A tyrosine on a loop, flanked by an arginine and a proline, marked the site on this target, a DUF6894 domain-containing protein from Microvirga. The binder was a nanobody, and each mutant was built on the best design so far, the baseline. All structures and binding effects here were computed, not measured.

The target sequence: MADIPATMPRYNLFIYNQYKRIRYPKSFDLPDVDSARKGALKLARVFMEVVPYWSDLPPVRQDKFLVEIVDDAGELVLTVPFSEAKETKVDPAEAPPDQSKEAPPEALG

The starting nanobody: QVQLVESGGGLVQPGGSLRLSCVASGFDESEYAFTVDGWFRQAPGKEREGLSRIFVFFGDGTSYSDSVKGRFTISRDNAKNTVYLQMNSLKPEDTAVYYCARYQIIGNTITVEEYWGQGTQVTVSS

Structure prediction before any mutation:
Amino acid sequence: MADIPATMPRYNLFIYNQYKRIRYPKSFDLPDVDSARKGALKLARVFMEVVPYWSDLPPVRQDKFLVEIVDDAGELVLTVPFSEAKETKVDPAEAPPDQSKEAPPEALG
Amino acid sequence: QVQLVESGGGLVQPGGSLRLSCVASGFDESEYAFTVDGWFRQAPGKEREGLSRIFVFFGDGTSYSDSVKGRFTISRDNAKNTVYLQMNSLKPEDTAVYYCARYQIIGNTITVEEYWGQGTQVTVSS
Repeated sequence: MADIPATMPRYNLFIYNQYKRIRYPKSFDLPDVDSARKGALKLARVFMEVVPYWSDLPPVRQDKFLVEIVDDAGELVLTVPFSEAKETKVDPAEAPPDQSKEAPPEALG
Repeated sequence: QVQLVESGGGLVQPGGSLRLSCVASGFDESEYAFTVDGWFRQAPGKEREGLSRIFVFFGDGTSYSDSVKGRFTISRDNAKNTVYLQMNSLKPEDTAVYYCARYQIIGNTITVEEYWGQGTQVTVSS
């Protein structure tokens, strides 16, 4: 048999809250489902940090958020709850939560 | 070339209203997965304060800080690529430079890029 390089599996991510499902508009070519899980955790983390809609929901609705990982065949391969993406080392809010990259806006002219 | 430009600031008496606009230009939507727009303000000698954000995917994607809830309303006109802050019942404590900000989630890397406008002054004074 020919020694053909393995094609990386392709995964799609969806944010789902039991009622609405939002497809993340980029697919990912990743070596395995564990890599896709790390991407899903990263997506959940980013969503929770920058999308204030989620943070304003009551906890019972927050707990319904998850990321679905779907392969190119359309099969649901893994579900990653947002709760798994929460950081566990939360010091008392002593250091202000900041935009790590935040420079004050520069004057435009 | 990506740019956010605020307008609509000015001098207003207490109890008055202003409508701020933020026009976004130069953004290539094909590179970004999600966009969150927000309004912030900073008074002299104080830390920058987040006021409101908008994210339009679950039907009601707005949030407000307690200091402005009920008085300020964020909205977005996608056709004009413009986000607004309607400010009612203004108080002297609302005096500040107001900034719009855009957080863009980069599709390929799932990372956040942060963009800011130049700011527009709002002064509430008798």

Numbering is sequential along each chain. At the start, the binder's CDR1 lay against that tyrosine, Tyr24, while CDR2 reached from target Ile22 to Pro52. CDR3 hydrogen-bonded to Tyr24 and covered the target helix carrying Lys42, Leu43 and Val46.

The first mutant, phenylalanine 58 to leucine in CDR2 plus isoleucine 110 to leucine in CDR3, was predicted to weaken binding greatly. Phe58 had rested on target Asn17, Lys20 and Ile22, and Ile110 had nestled between Tyr24, Phe28 and the helix. The mutant could not be placed reliably, so its contacts offered no explanation.

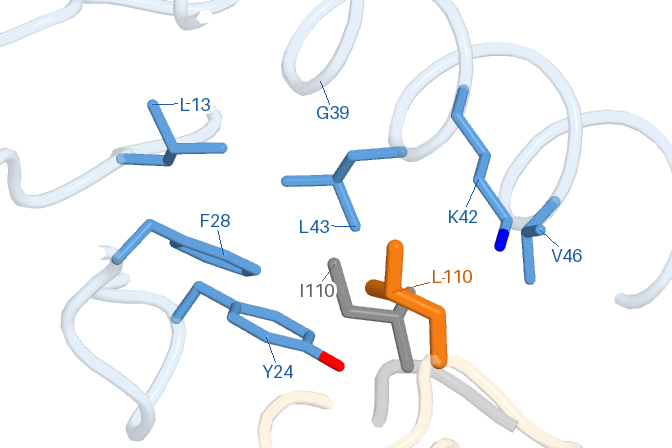
Isoleucine 110 to leucine near target Tyr24, Phe28 and Leu43, with the old side chain gray, the new one orange and target residues blue. These views use one predicted model apiece and draw its polar contacts as dashes; the description keeps to bonds found in a majority of the models.

The binder was next changed by phenylalanine 58 to tyrosine and aspartate 60 to glutamate, with no net effect on predicted binding. Tyr58 kept only target Ile22, while the longer Glu60 reached Lys20 for a salt bridge. Gain and loss may have cancelled, and the baseline stood.

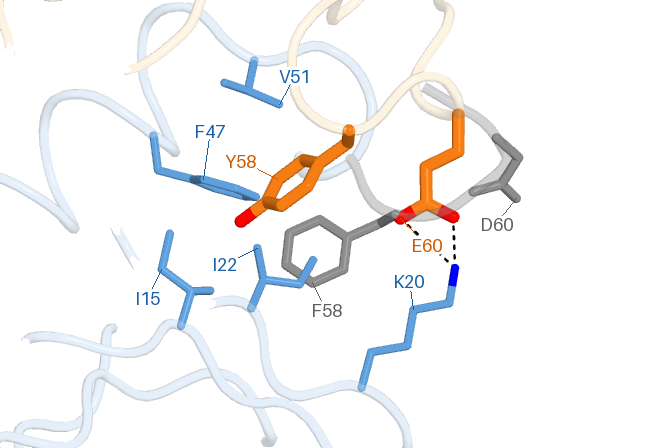
Phenylalanine 58 to tyrosine and aspartate 60 to glutamate near target Lys20 and Ile22, with the old binder laid onto the new pose.

Carrying isoleucine 106 to aspartate and glutamate 114 to valine in CDR3, the binder improved in predicted binding and became the baseline. Position 106 kept its backbone hydrogen bond to target Tyr24. Val114 made no lasting contact, but it removed a negative charge beside target Glu102, plausibly easing repulsion. The pose also shifted, and neither mutation was tested alone.

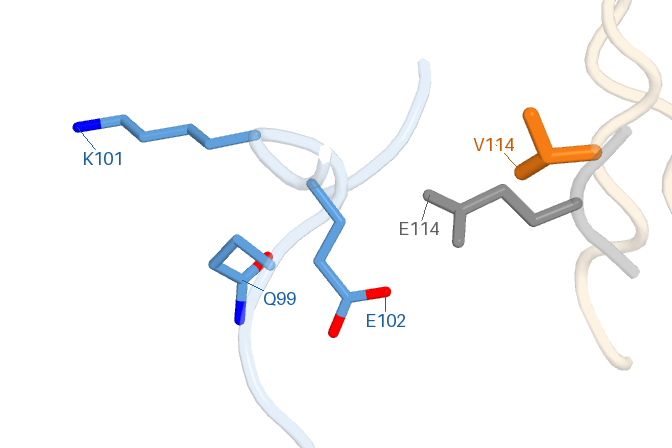
Glutamate 114 to valine near target Lys101 and Glu102.

What phenylalanine 34 to tryptophan, glycine 107 to phenylalanine and asparagine 108 to aspartate did to modelled binding was strengthen it, and all three were carried forward. In a shifted pose, CDR1's Trp34 kept target Ile22 and Tyr24 and traded Ile15 for Pro25. In CDR3, Phe107 kept glycine's backbone bond and added a ring against Tyr24 and Pro25, while Asp108 turned a glancing contact with Lys26 into a salt bridge. Fuller coverage of this loop probably helped, though the credit could not be divided.

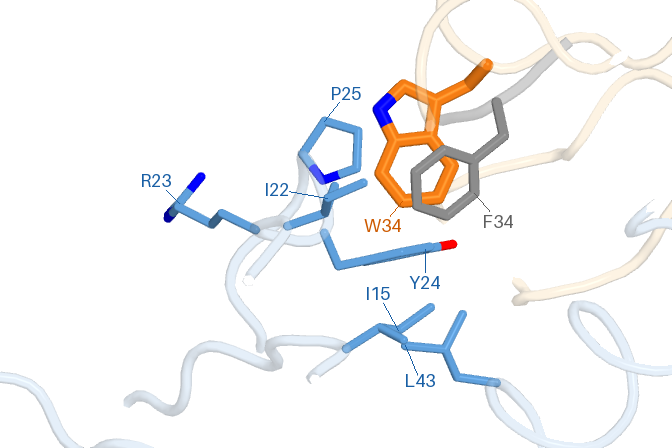
Phenylalanine 34 to tryptophan near target Ile22, Tyr24 and Pro25.

With glutamate 113 to lysine and valine 114 to arginine, the predicted interface was about as good as the baseline's, and neither was kept. Position 113 stayed free of the target, while Arg114 gained salt bridges to Glu49 and Glu102. Such pairs may barely repay the cost of shedding water.

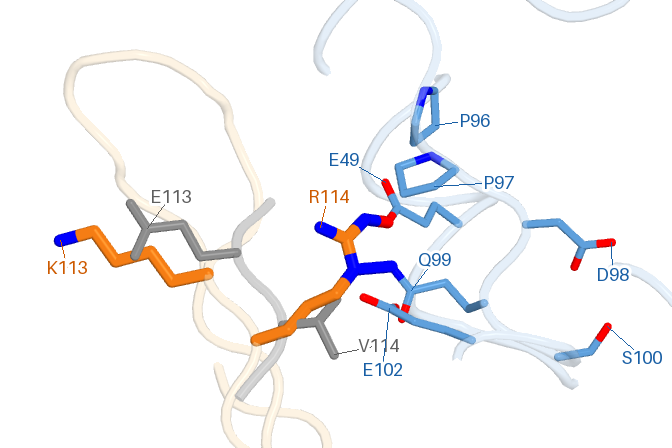
Glutamate 113 to lysine and valine 114 to arginine near target Glu49 and Glu102.

For phenylalanine 58 to tryptophan, isoleucine 110 to aspartate and threonine 111 to lysine, expected affinity sank far below the baseline. No trustworthy pose emerged. Thr111 had only grazed the target, but Ile110 had sat among Tyr24, Phe28 and Leu43, a greasy spot likely to disfavor a charge. The bulkier ring at 58 may also have hurt.

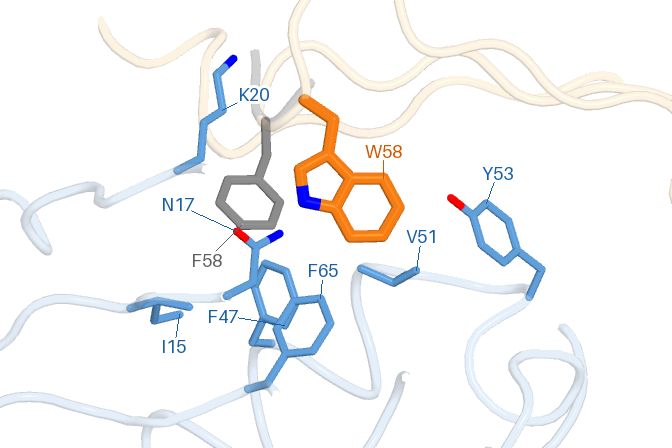
Phenylalanine 58 to tryptophan near target Asn17, Lys20 and Phe47.

Phenylalanine 58 to tyrosine with aspartate 108 to tyrosine sharply weakened computed binding. Tyr58 held target Ile22 but let go of Asn17, Lys20 and Phe47, and Tyr108 lost the salt bridge to Lys26. Since Tyr58 had been tolerated earlier, suspicion fell on position 108, although that earlier mutant had Glu60 as possible compensation.

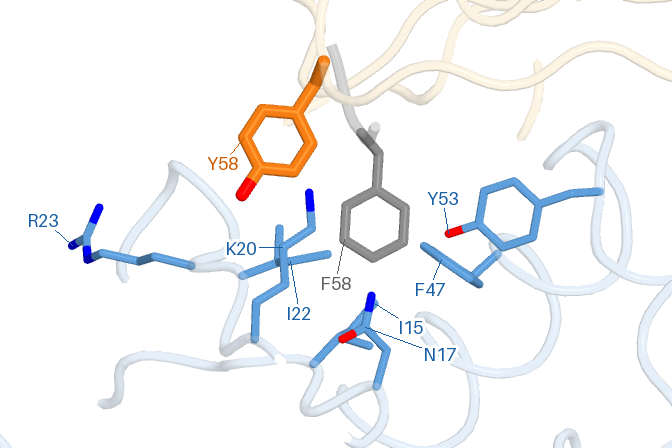
Phenylalanine 58 to tyrosine near target Lys20, Ile22 and Phe47.

CDR3 was then changed by tyrosine 103 to phenylalanine and valine 112 to leucine, and no real change in predicted binding followed. Phe103 lay on target Val50 as tyrosine had, suggesting the hydroxyl mattered little. Leu112 added Val46 to its Val50 contact, but the baseline stayed.

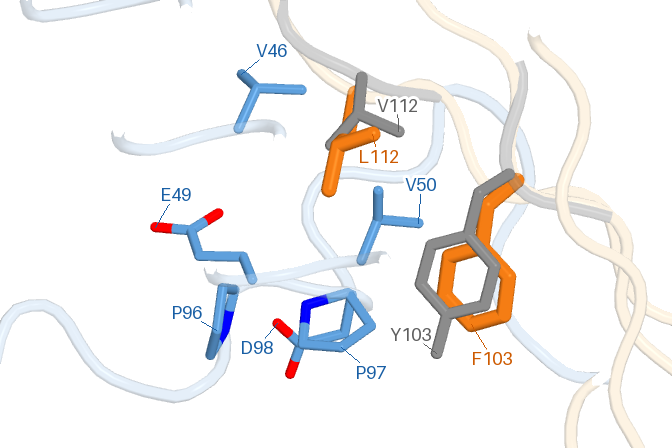
Tyrosine 103 to phenylalanine and valine 112 to leucine near target Val46 and Val50.

Carrying isoleucine 54 to arginine and threonine 109 to tyrosine, the binder was essentially unchanged in modelled binding, and neither was kept. Ile54 had only brushed target Pro52, and Arg54 found no stable partner. Position 109 still bonded to target Lys42 through the backbone, which probably made its side chain less important.

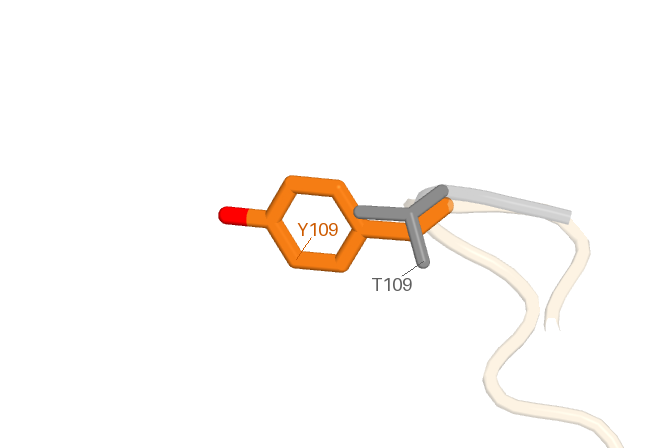
Threonine 109 to tyrosine, with no target residue close enough to draw.

The effect of serine 30 to glutamate and threonine 35 to alanine, both in CDR1, was to strengthen predicted binding, giving a new baseline. Neither old residue had a persistent target contact. Glu30 now leaned on target Pro25, while Ala35 still made none. The longer side chain may have helped, as may the accompanying shift in pose.

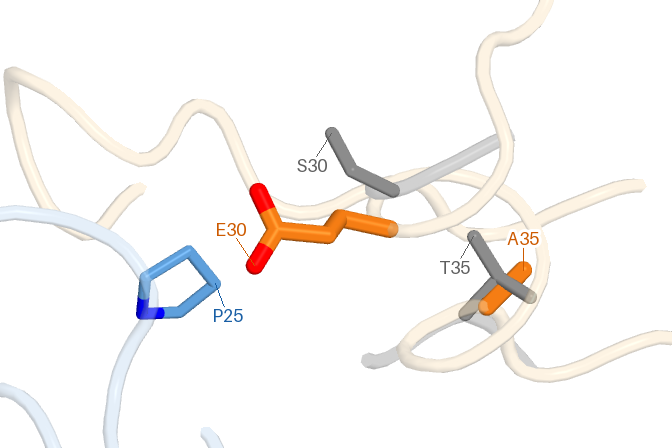
Serine 30 to glutamate and threonine 35 to alanine with target Pro25, the old binder laid onto the new pose.

With arginine 53 to tryptophan and threonine 111 to aspartate, the interface was predicted to be worse than the baseline's. Trp53 touched target Pro52 as arginine had, and Asp111 even gained a salt bridge to Lys42. But the pose moved and binder Phe55 lost target Val51, so the bulky ring may have disturbed CDR2's fit.

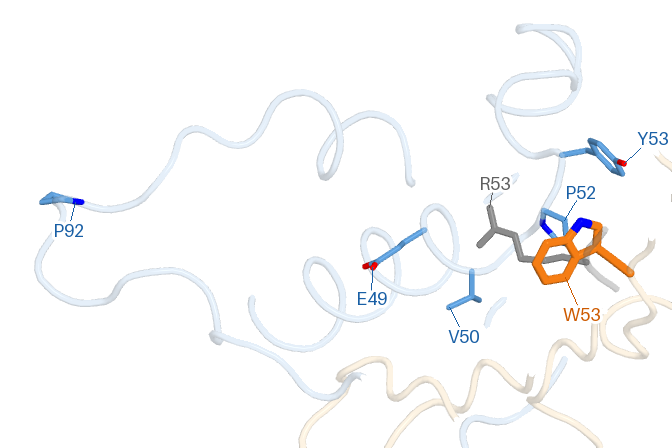
Arginine 53 to tryptophan near target Val50, Pro52 and Tyr53.

For glycine 61 to lysine, threonine 62 to serine and phenylalanine 107 to leucine, expected affinity fell below the baseline. In CDR2, Lys61 settled against target Tyr53, and Ser62 lost faint contacts with Pro52 and Tyr53. Leu107 kept the same partners as phenylalanine. A ring may suit Tyr24 and Pro25 better, but the contacts did not explain the loss.

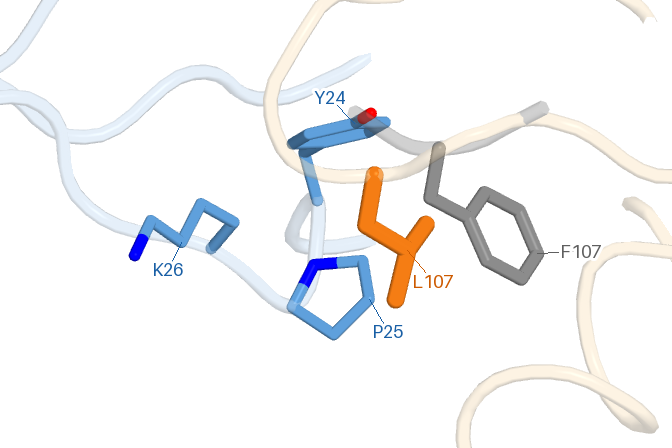
Phenylalanine 107 to leucine near target Tyr24, Pro25 and Lys26.

Aspartate 37 to methionine with aspartate 60 to glycine left computed binding about as it was, and the baseline stood. Neither aspartate had engaged the target consistently. Met37 did not either, and Gly60 merely skimmed Tyr53, so little seemed to be at stake.

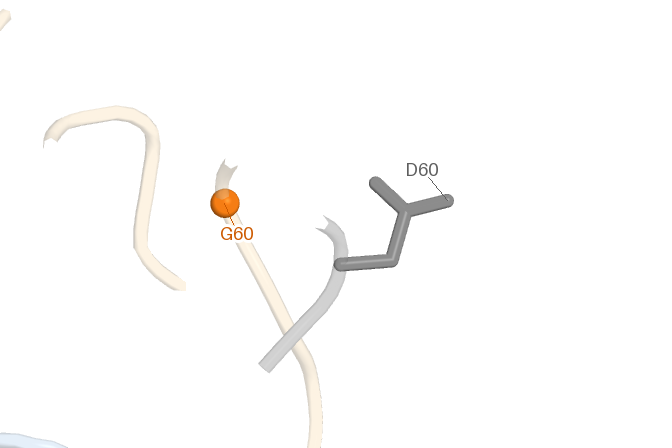
Aspartate 60 to glycine, with no target residue close enough to draw.

The binder was then changed by phenylalanine 58 to serine and valine 114 to alanine, and severe impairment of predicted binding followed. Phe58 had been sitting among target Ile15, Asn17, Lys20, Ile22 and Phe47, and little Ser58 replaced all that with a hydrogen bond to Tyr53. Position 114 hardly met the target before or after, making the lost ring the likelier cause.

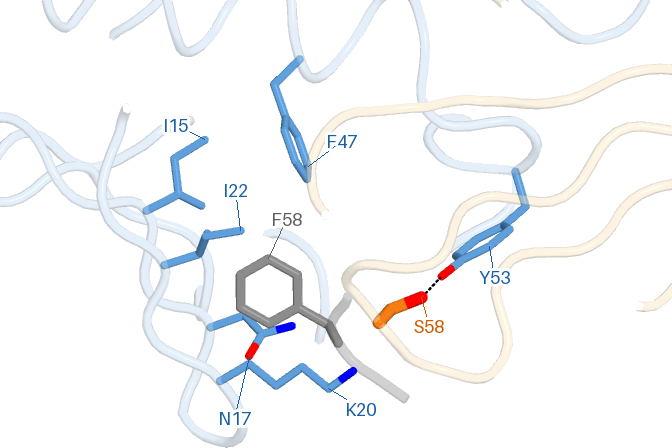
Phenylalanine 58 to serine near target Ile15, Ile22, Phe47 and Tyr53.

Carrying glutamate 113 to lysine and valine 114 to isoleucine, the binder was about level in predicted binding and did not replace the baseline. Glu113 had by now formed a salt bridge with target Lys101, which Lys113 gave up, while position 114 stayed clear. That bridge apparently contributed little.

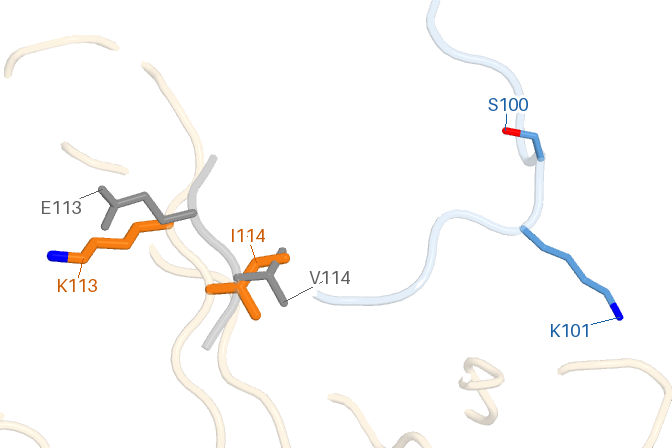
Glutamate 113 to lysine and valine 114 to isoleucine near target Ser100 and Lys101.

What phenylalanine 58 to valine, phenylalanine 107 to valine and threonine 109 to aspartate did to modelled binding was weaken it greatly. Val107 still touched target Tyr24 and Pro25, and both CDR3 positions kept their backbone bonds. Val58, however, lost all of the ring's contacts, again suggesting that a short side chain could not fill that patch.

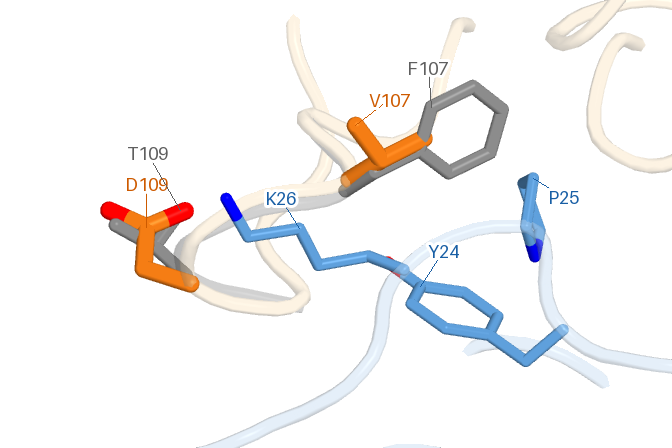
Phenylalanine 107 to valine and threonine 109 to aspartate with target Tyr24, Pro25 and Lys26.

The best design overall was the baseline set by the mutations at 30 and 35. It differed from the start by Glu30, Trp34, Ala35, Asp106, Phe107, Asp108 and Val114, and was predicted to bind far better, with moderate confidence in its interface.

Its sequence: QVQLVESGGGLVQPGGSLRLSCVASGFDEEEYAWAVDGWFRQAPGKEREGLSRIFVFFGDGTSYSDSVKGRFTISRDNAKNTVYLQMNSLKPEDTAVYYCARYQIDFDTITVEVYWGQGTQVTVSS

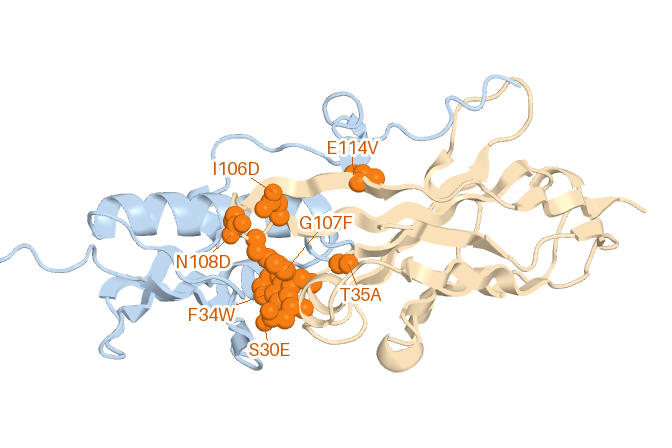
The whole final complex, target pale blue and binder pale orange, with side chains that differ from the start as orange spheres.

The predictions favored a binder with hydrophobic anchors in both CDR2 and CDR3. One was Phe58, against target Ile15, Ile22 and Phe47. The other was Ile110, between target Tyr24, Phe28 and the helix, though it was only ever mutated alongside 58. Around target Tyr24 and Pro25, they favored aromatic rings at binder 34 and 107, with an aspartate at 108 facing Lys26. Glutamate at 30 with alanine at 35 was also preferred, as was aspartate at 106 with removal of the acid at 114. All these gains came in combinations.

The predictions argued against small or aliphatic residues at 58, where only tyrosine was tolerated, and only alongside Glu60. More tentatively, they disfavored replacing Ile110, Phe107 or Asp108, or putting tryptophan at 53. Extra salt bridges at 60, 111 or 114 never came with a predicted gain, so preserving the packed core looked more valuable than adding charge pairs around it.